Client: My target is a bacterial multi-ubiquitin domain-containing protein, possibly just one domain of it.

Target sequence: MNDHKITILINQTPYHFEQDTLSPQNFRDAVHAPGEYEVWQILKSPDPEGQLPKDDLQVTSEVLIKSGQHYRVVPPGTFGGTDGV

Starting antibody Fv: VH: QVQLQESGPGLVKPSETLSLTCTVSGGSVISDDYLWGWIRQPPGKGLEWIGSIYNGEITLYNPSLKSRVTISVDTSKNQFSLKMNSMTAADTAVYYCARAAPVKAESKKQLDSIYFDYWGQGTLVTVSS VL: QSALTQPPSVSGAPGQRVAISCTGSSANVELLFAVHWYQQLPRTAPKLLIYGSNKRPSGVPDRFSGSQSGTSASLVITGLQPEDEADYFCQSFDLSLDAKVFGTGTKVTVL

Co-folded model of the target and the binder:
Amino acid sequence: MNDHKITILINQTPYHFEQDTLSPQNFRDAVHAPGEYEVWQILKSPDPEGQLPKDDLQVTSEVLIKSGQHYRVVPPGTFGGTDGV
Amino acid sequence: QVQLQESGPGLVKPSETLSLTCTVSGGSVISDDYLWGWIRQPPGKGLEWIGSIYNGEITLYNPSLKSRVTISVDTSKNQFSLKMNSMTAADTAVYYCARAAPVKAESKKQLDSIYFDYWGQGTLVTVSS
Amino acid sequence: QSALTQPPSVSGAPGQRVAISCTGSSANVELLFAVHWYQQLPRTAPKLLIYGSNKRPSGVPDRFSGSQSGTSASLVITGLQPEDEADYFCQSFDLSLDAKVFGTGTKVTVL
Repeated sequence: MNDHKITILINQTPYHFEQDTLSPQNFRDAVHAPGEYEVWQILKSPDPEGQLPKDDLQVTSEVLIKSGQHYRVVPPGTFGGTDGV
Repeated sequence: QVQLQESGPGLVKPSETLSLTCTVSGGSVISDDYLWGWIRQPPGKGLEWIGSIYNGEITLYNPSLKSRVTISVDTSKNQFSLKMNSMTAADTAVYYCARAAPVKAESKKQLDSIYFDYWGQGTLVTVSS
Repeated sequence: QSALTQPPSVSGAPGQRVAISCTGSSANVELLFAVHWYQQLPRTAPKLLIYGSNKRPSGVPDRFSGSQSGTSASLVITGLQPEDEADYFCQSFDLSLDAKVFGTGTKVTVL
């Protein structure tokens, strides 16, 4: 029996999961968001001497989660990017 | 009962680095349930969140300050610390450390958020030559 | 700079009701995250008063209540007491600033 815990940040709030894979609906359920809300992964690229472009990725299918990852769950049309939501 | 106490210099010269430490008692600075944050308040003005640290590893910084802020934990002393580079007169403020906790939203149109339930007494930091 | 706006001051006589609003920087922008409230007595640290829009921590009198709807949140003090004279700050998270933000603050004066 594996008592496994993965901690991710959704909208800068920590959430704990015993499973490795989350669907978009699992993210919405965790934060009690409506079904039309979008799920985005915030990509961190630490660079001590420079800044890399940060293109967040919309989560549209199951993803493998790892502790320390950052996500946002937001209303449609809230999040901006190179091509929009 | 958790208590937080700030320590560090009250006077910093312009362009130098501020270093503050918050000592946590009555609880562990490493915790799955809480984050540890720094907030400042210029005299007579409002509050500004500087940043937080979760479980000694994950940092969250106000983007307006991120380029010059580092928050870290010393688990052996049960402390967390703030370093802020390149201080100017605009950085003169009372600096607070605080414990933060999440709360689940009860409305379907609201998202969970973080509040600060215990605060240190604050320490005035003046930036002056 | 704050993304949450509060009236700079409100006043009332002992026993009266006062209300403090907390609104986003744009009149039509909904508050996506629960709002929290802090009381700051003169020359002291802020103290948590209301969290999760409407919850009172242990030890906060029931004359303090919070609510939140759409574009605004409100802190209501009924039965105003002299010891309620303080500054009050709302706080939430702002997605566009990617930061925890505090309101501009409201001084409550007891007449």

How does the design sit?

Consultant: All structures and binding verdicts here come from computation, not experiment. Numbering is sequential along each chain; binder residues carry VH or VL, and the others are the target's.

VH covers the target's strands around T7, L9 and T13 through H16, and its CDR-H3 reaches V31 and Y37. VL meets the loop residues N11 and Q12, along with R72, V74 and P75.

Client: VH Y61, in CDR-H2, has no stable contact with the target. Does VH Y61H leave predicted affinity intact?

Consultant: Yes, predicted affinity is intact, and the starting design remains the running best. Histidine finds no stable contact either, which probably explains the tolerance. Elsewhere, VH D112 gains a hydrogen bond to target H32.

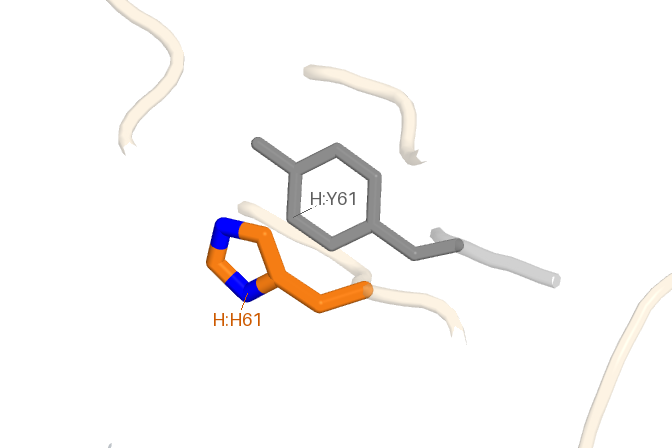
VH Y61H, with no target residue near enough to draw; close-ups show old side chains in gray, new ones in orange and target residues in blue. Dashes in these pictures mark polar contacts in a single prediction; the discussion ignores those that don't recur across predictions.

Client: VL F33 rests against target N11, while VL D98 hydrogen-bonds to Q12 and forms a salt bridge with R72. Is VL F33Y + VL D98Y likely to strengthen binding?

Consultant: No, it is predicted to weaken it greatly. VL Y33 hydrogen-bonds to N11. VL Y98 lies against N11, Q12, I42 and R72 and bonds to Q12 through its backbone, but the salt bridge is gone. A bulky neutral ring may suit this spot less than a small acid, though either change could be responsible.

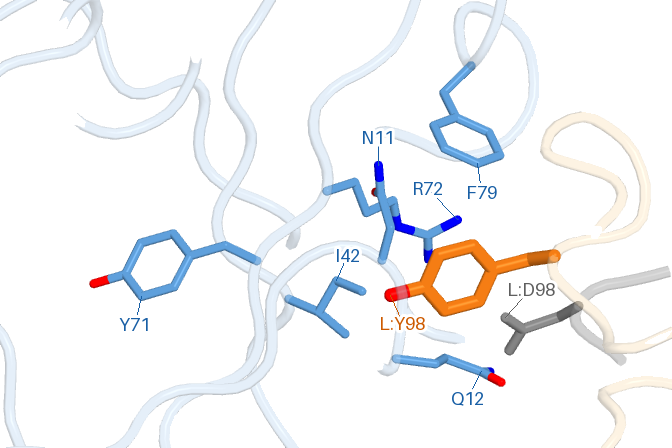
VL D98Y among target N11, Q12, I42 and R72.

Client: In CDR-H3, VH K104 grazes target H32 and VH S113 grazes T13. What does VH K104N + VH S113N do to binding?

Consultant: Nothing notable; modelled binding holds steady. VH N104 settles against H32, while VH N113 stays marginal. VH K108 gains contact with H32, A33 and P34, but VH I58 leaves G68 and VH L111 leaves V31, so gains and losses may cancel.

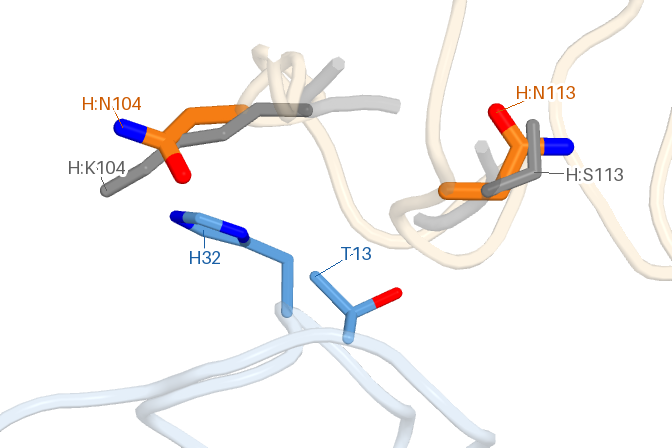
VH K104N + VH S113N with target T13 and H32.

Client: VH Y54 lies across target T7, P14 and H16, and VL F93 leans on Q12. Following VH Y54I + VL F93E, how does the mutant compare with the running best?

Consultant: It is predicted to bind comparably. VH I54 keeps only P14, and VL E93 merely brushes N11 and Q12. VH I58 picks up T7, perhaps making up for some of the lost aromatic surface.

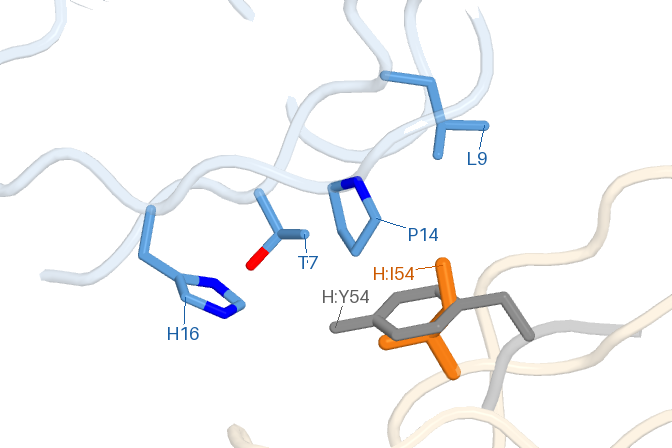
VH Y54I beside target T7, L9, P14 and H16.

Client: VH D32 forms a salt bridge with target K5, and VL L95 touches V74. Does VH D32W + VL L95W preserve affinity?

Consultant: Yes, computed affinity is about the same. VH W32 trades K5 for contact with H16. VL W95 spreads over V74, P75, T78 and F79, its backbone bonding to R72. However, VL D98 loses its salt bridge to R72, so lost polar contacts may offset the added surface.

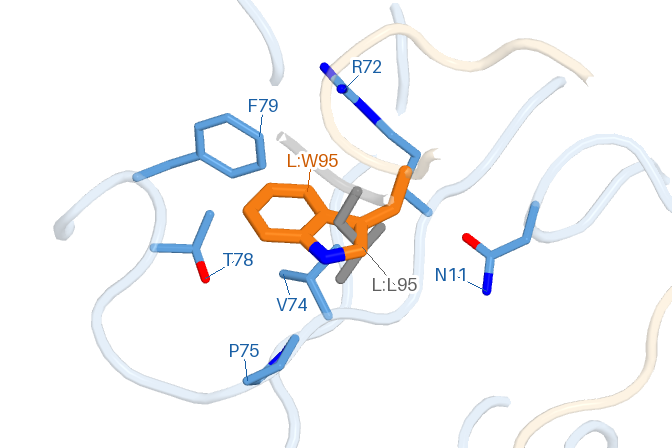
VL L95W with target R72, V74, P75, T78 and F79.

Client: VH D112 sits against target Y15 and hydrogen-bonds to it. Is VH D32W + VH D112S, which again replaces K5's partner, likely to strengthen binding?

Consultant: No, the prediction is neutral. VH W32 again meets H16, while VH S112 only skims T13, Y15 and V31. Neither aspartate appears essential.

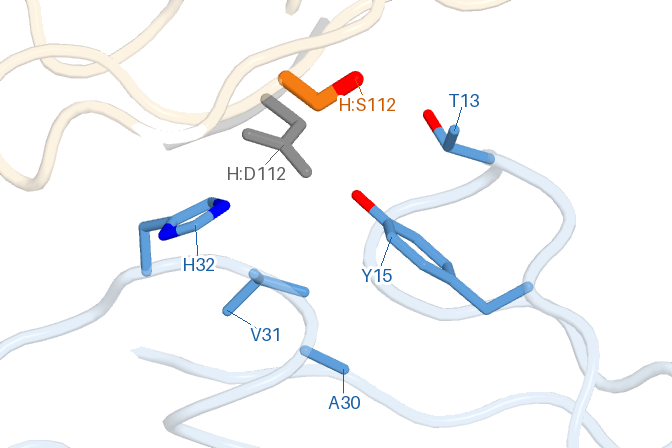
VH D112S near target T13, Y15 and V31.

Client: VH L111 nestles against target V31 and Y37, and VL D98 holds Q12 and R72. What does VH L111N + VL D98E do to binding?

Consultant: It weakens predicted binding. VH N111 hardly reaches N11 and V31. VL E98 keeps the salt bridge, touches P46 and bonds to Q12 through its backbone. The cost could come from lost hydrophobic contact, a longer acid fitting less well, or both.

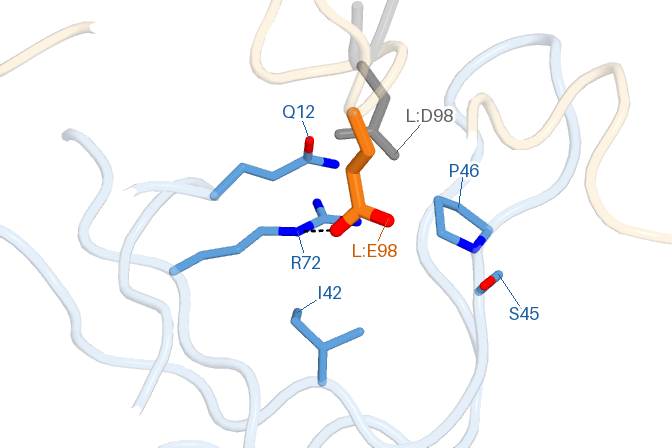
VL D98E with target Q12, P46 and R72.

Client: In CDR-L3, VL F93 touches target Q12, and VL D98 engages Q12 and R72. Following VL F93N + VL D98S, how does binding compare with the running best?

Consultant: The mutant is expected to bind worse. VL N93 hydrogen-bonds to the backbone of N11, while VL S98 touches P46 and hydrogen-bonds to R72. Neutral serine may be a poorer partner for arginine, although its effect is not isolated.

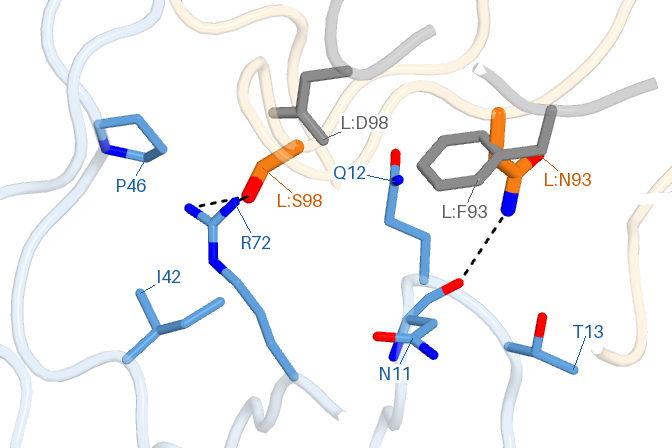
VL F93N + VL D98S with target N11, Q12, P46 and R72.

Client: VH P102, in CDR-H3, only just reaches target T13. Does VH P102K leave affinity unchanged?

Consultant: No, predicted affinity actually increases, and this mutant becomes the running best. VH K102 lies along T13 and hydrogen-bonds to the backbone of P14. Lysine's long chain and terminal amine probably reach a strand backbone that proline cannot. The backbones of VH Y61 and VL L95 also gain bonds to Q12 and R72, respectively, while VL K100 loses its bond to the Q12 side chain.

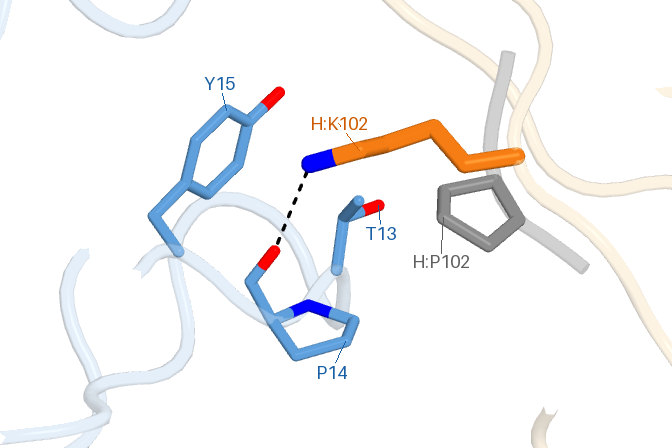
VH P102K beside target T13, P14 and Y15.

Client: VH K108 brushes target H32 and P34. With VH P102K carried forward, is VH K108R likely to strengthen binding?

Consultant: No, it is predicted to be neutral and is not kept. Arginine only skims H32, so exchanging positive side chains at this fringe seems to matter little.

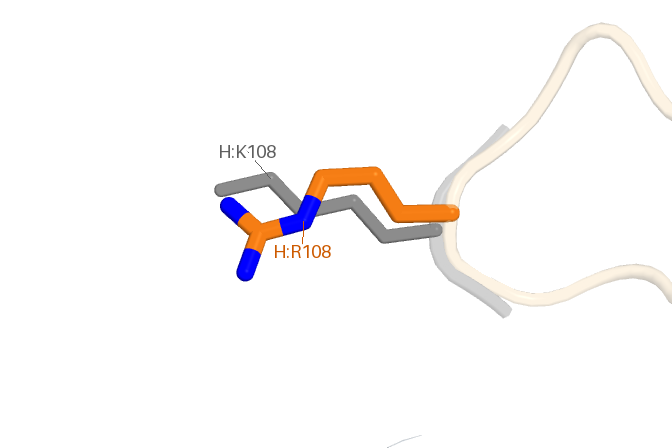
VH K108R, with no target residue close enough to draw.

Client: VH A100, also in CDR-H3, makes no lasting target contact. What does VH A100G do to binding?

Consultant: Nothing notable; computed binding holds steady, and alanine stays. Glycine makes no lasting contact either, and the loop apparently tolerates losing the methyl group.

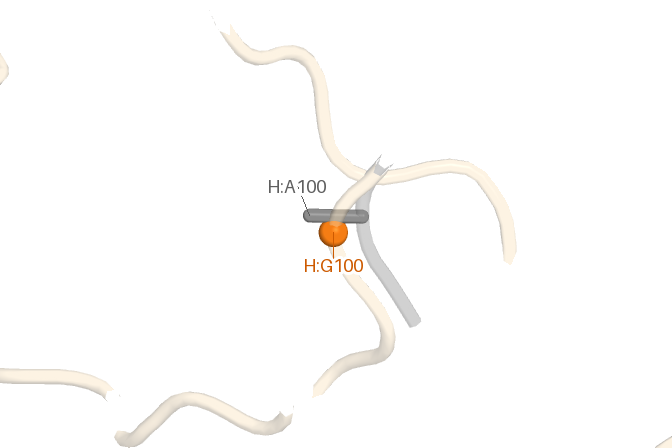
VH A100G, with no target residue within drawing range.

Client: VH L60 rests on target L9 and Q12, and VL K100 now hydrogen-bonds to the backbone of Q12. Following VH L60P + VL K100R, how does the mutant compare with the running best?

Consultant: It is predicted to bind better, and both changes carry forward. VH P60 keeps leucine's partners. VL R100 retains the backbone bond, presses against Q12 and adds a hydrogen bond to T13. Arginine's broad tip can bridge neighboring residues, and proline may stiffen CDR-H2, but neither can be credited alone.

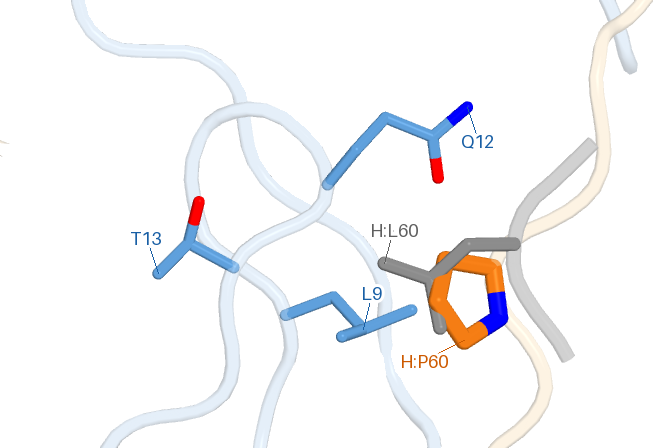
VH L60P with target L9, Q12 and T13.

Client: VH L111 now touches target A33 and Y37, and VH D112 still bonds to Y15. Does VH L111M + VH D112N leave affinity where it is?

Consultant: No, modelled affinity rises, making this the running best. VH M111 covers V31, A33 and Y37. VH N112 keeps the Y15 bond, bonds to the backbone of A30 and lies against V31, pairing with it backbone to backbone. VH A105 and VH Q110 also engage H32. Flexible methionine and an amide that, unlike aspartate, donates hydrogen bonds may together seat the loop against this helix end.

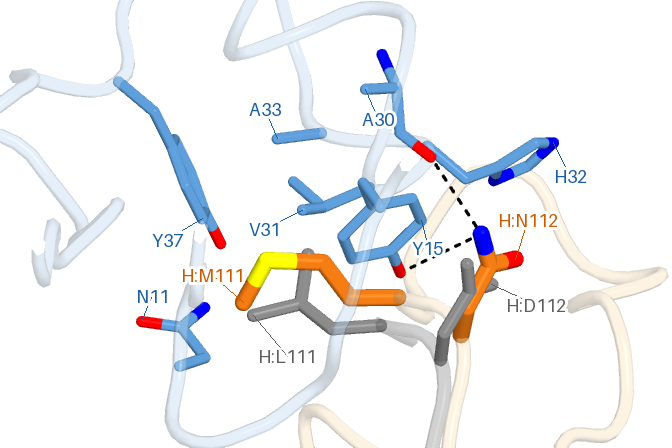
VH L111M + VH D112N with target Y15, A30, V31, A33 and Y37.

Client: VH S107 lightly touches target H32. Is VH S107F likely to strengthen binding?

Consultant: No, it is expected to be neutral, so serine stays. Phenylalanine also just grazes H32, suggesting there is no pocket here for the ring to fill.

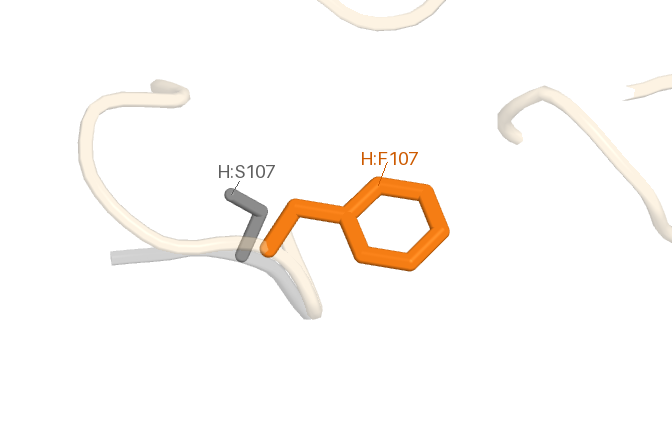
VH S107F, with no target residue near enough to show.

Client: VH P60 sits on target L9 and Q12. VL D98 now contacts Q12, hydrogen-bonds to H70 and keeps its salt bridge with R72. What does VH P60I + VL D98T do to binding?

Consultant: It weakens binding in the prediction. VH I60 keeps proline's partners. VL T98 still holds Q12 and touches P46, but loses H70 and trades the salt bridge for a hydrogen bond. VH W49 also leaves Q12, and VL L95 leaves P75. Aspartate's size and charge together seem to fit best, though removing proline may contribute.

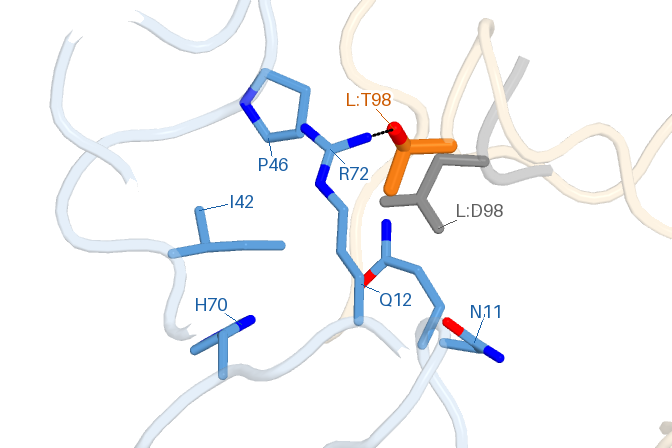
VL D98T among target Q12, P46, H70 and R72.

Client: VL L32, in CDR-L1, leans on target P75, and VL R100 bridges Q12 and T13. Following VL L32N + VL R100T, how does binding compare with the running best?

Consultant: The mutant is predicted to bind worse. Neither new residue keeps a stable contact, and VH N112 loses A30 and V31. Threonine is probably too short to replace arginine, and polar asparagine may be a poor match for proline's ring.

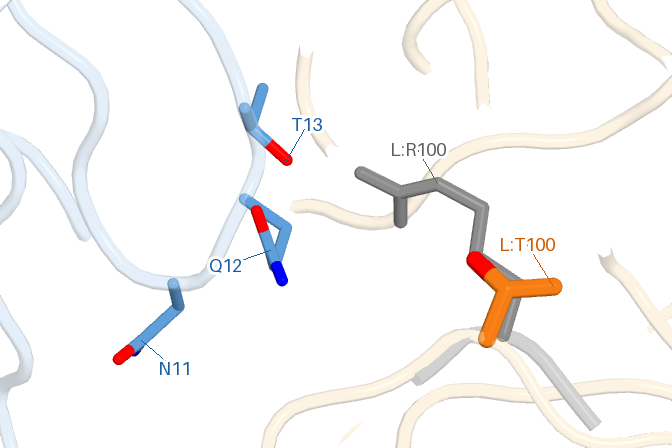
VL R100T near target N11, Q12 and T13.

Client: VH Y54 covers target T7, P14 and H16, now hydrogen-bonding to H16 too, and VL L32 touches P75. Does VH Y54K + VL L32P leave affinity intact?

Consultant: No, predicted affinity drops sharply. The mutant cannot be placed reliably on the target, so there are no contacts to explain the drop. Lysine may fit the strand surface poorly where isoleucine is tolerated, or proline may distort CDR-L1.

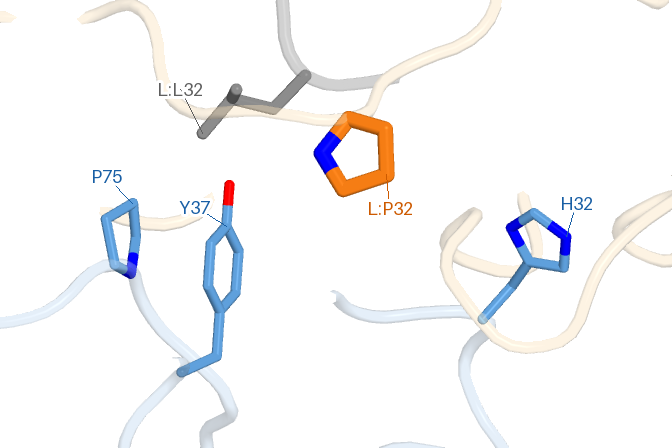
VL L32P laid onto the earlier design's pose, with target H32, Y37 and P75.

Client: Which design comes out best overall?

Consultant: The one carrying VH L60P + VH P102K + VH L111M + VH D112N + VL K100R. It is predicted to bind far better than the start, with a confidently modelled interface.

Its sequence: VH: QVQLQESGPGLVKPSETLSLTCTVSGGSVISDDYLWGWIRQPPGKGLEWIGSIYNGEITPYNPSLKSRVTISVDTSKNQFSLKMNSMTAADTAVYYCARAAKVKAESKKQMNSIYFDYWGQGTLVTVSS VL: QSALTQPPSVSGAPGQRVAISCTGSSANVELLFAVHWYQQLPRTAPKLLIYGSNKRPSGVPDRFSGSQSGTSASLVITGLQPEDEADYFCQSFDLSLDARVFGTGTKVTVL

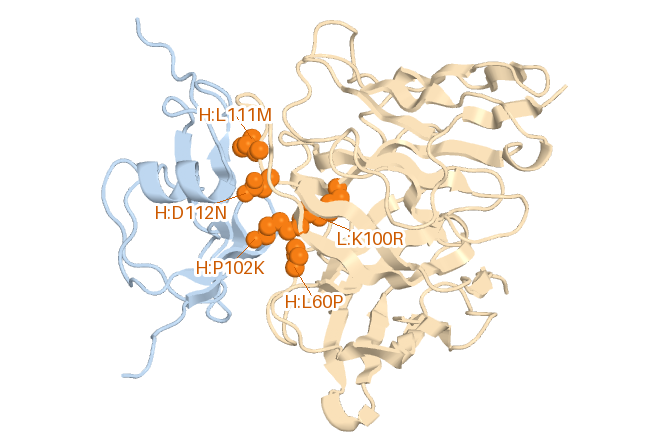
The whole final complex, with the target pale blue, the binder pale orange and side chains that differ from the start as orange spheres.

Client: What does this target want from a binder?

Consultant: The predictions favor side chains that donate hydrogen bonds to its backbone while lying against nearby residues: lysine at VH 102 for P14, arginine at VL 100 for Q12, and asparagine at VH 112 for A30. They also favor nonpolar contact, with methionine at VH 111 over V31, A33 and Y37, proline at VH 60 on L9 and Q12, and leucine at VL 32 on P75. Of the retained changes, only VH P102K is tested alone.

They favor keeping aspartate at VL 98, facing Q12, H70 and R72. Every mutant replacing it fares worse, even with glutamate, though each carries another change. With the same caution, avoid asparagine at VH 111, a short side chain at VL 100, lysine for VH Y54, and asparagine or proline at VL 32. Extra bulk at VH 107 or VH 108, on the fringe of the interface, brings no predicted gain.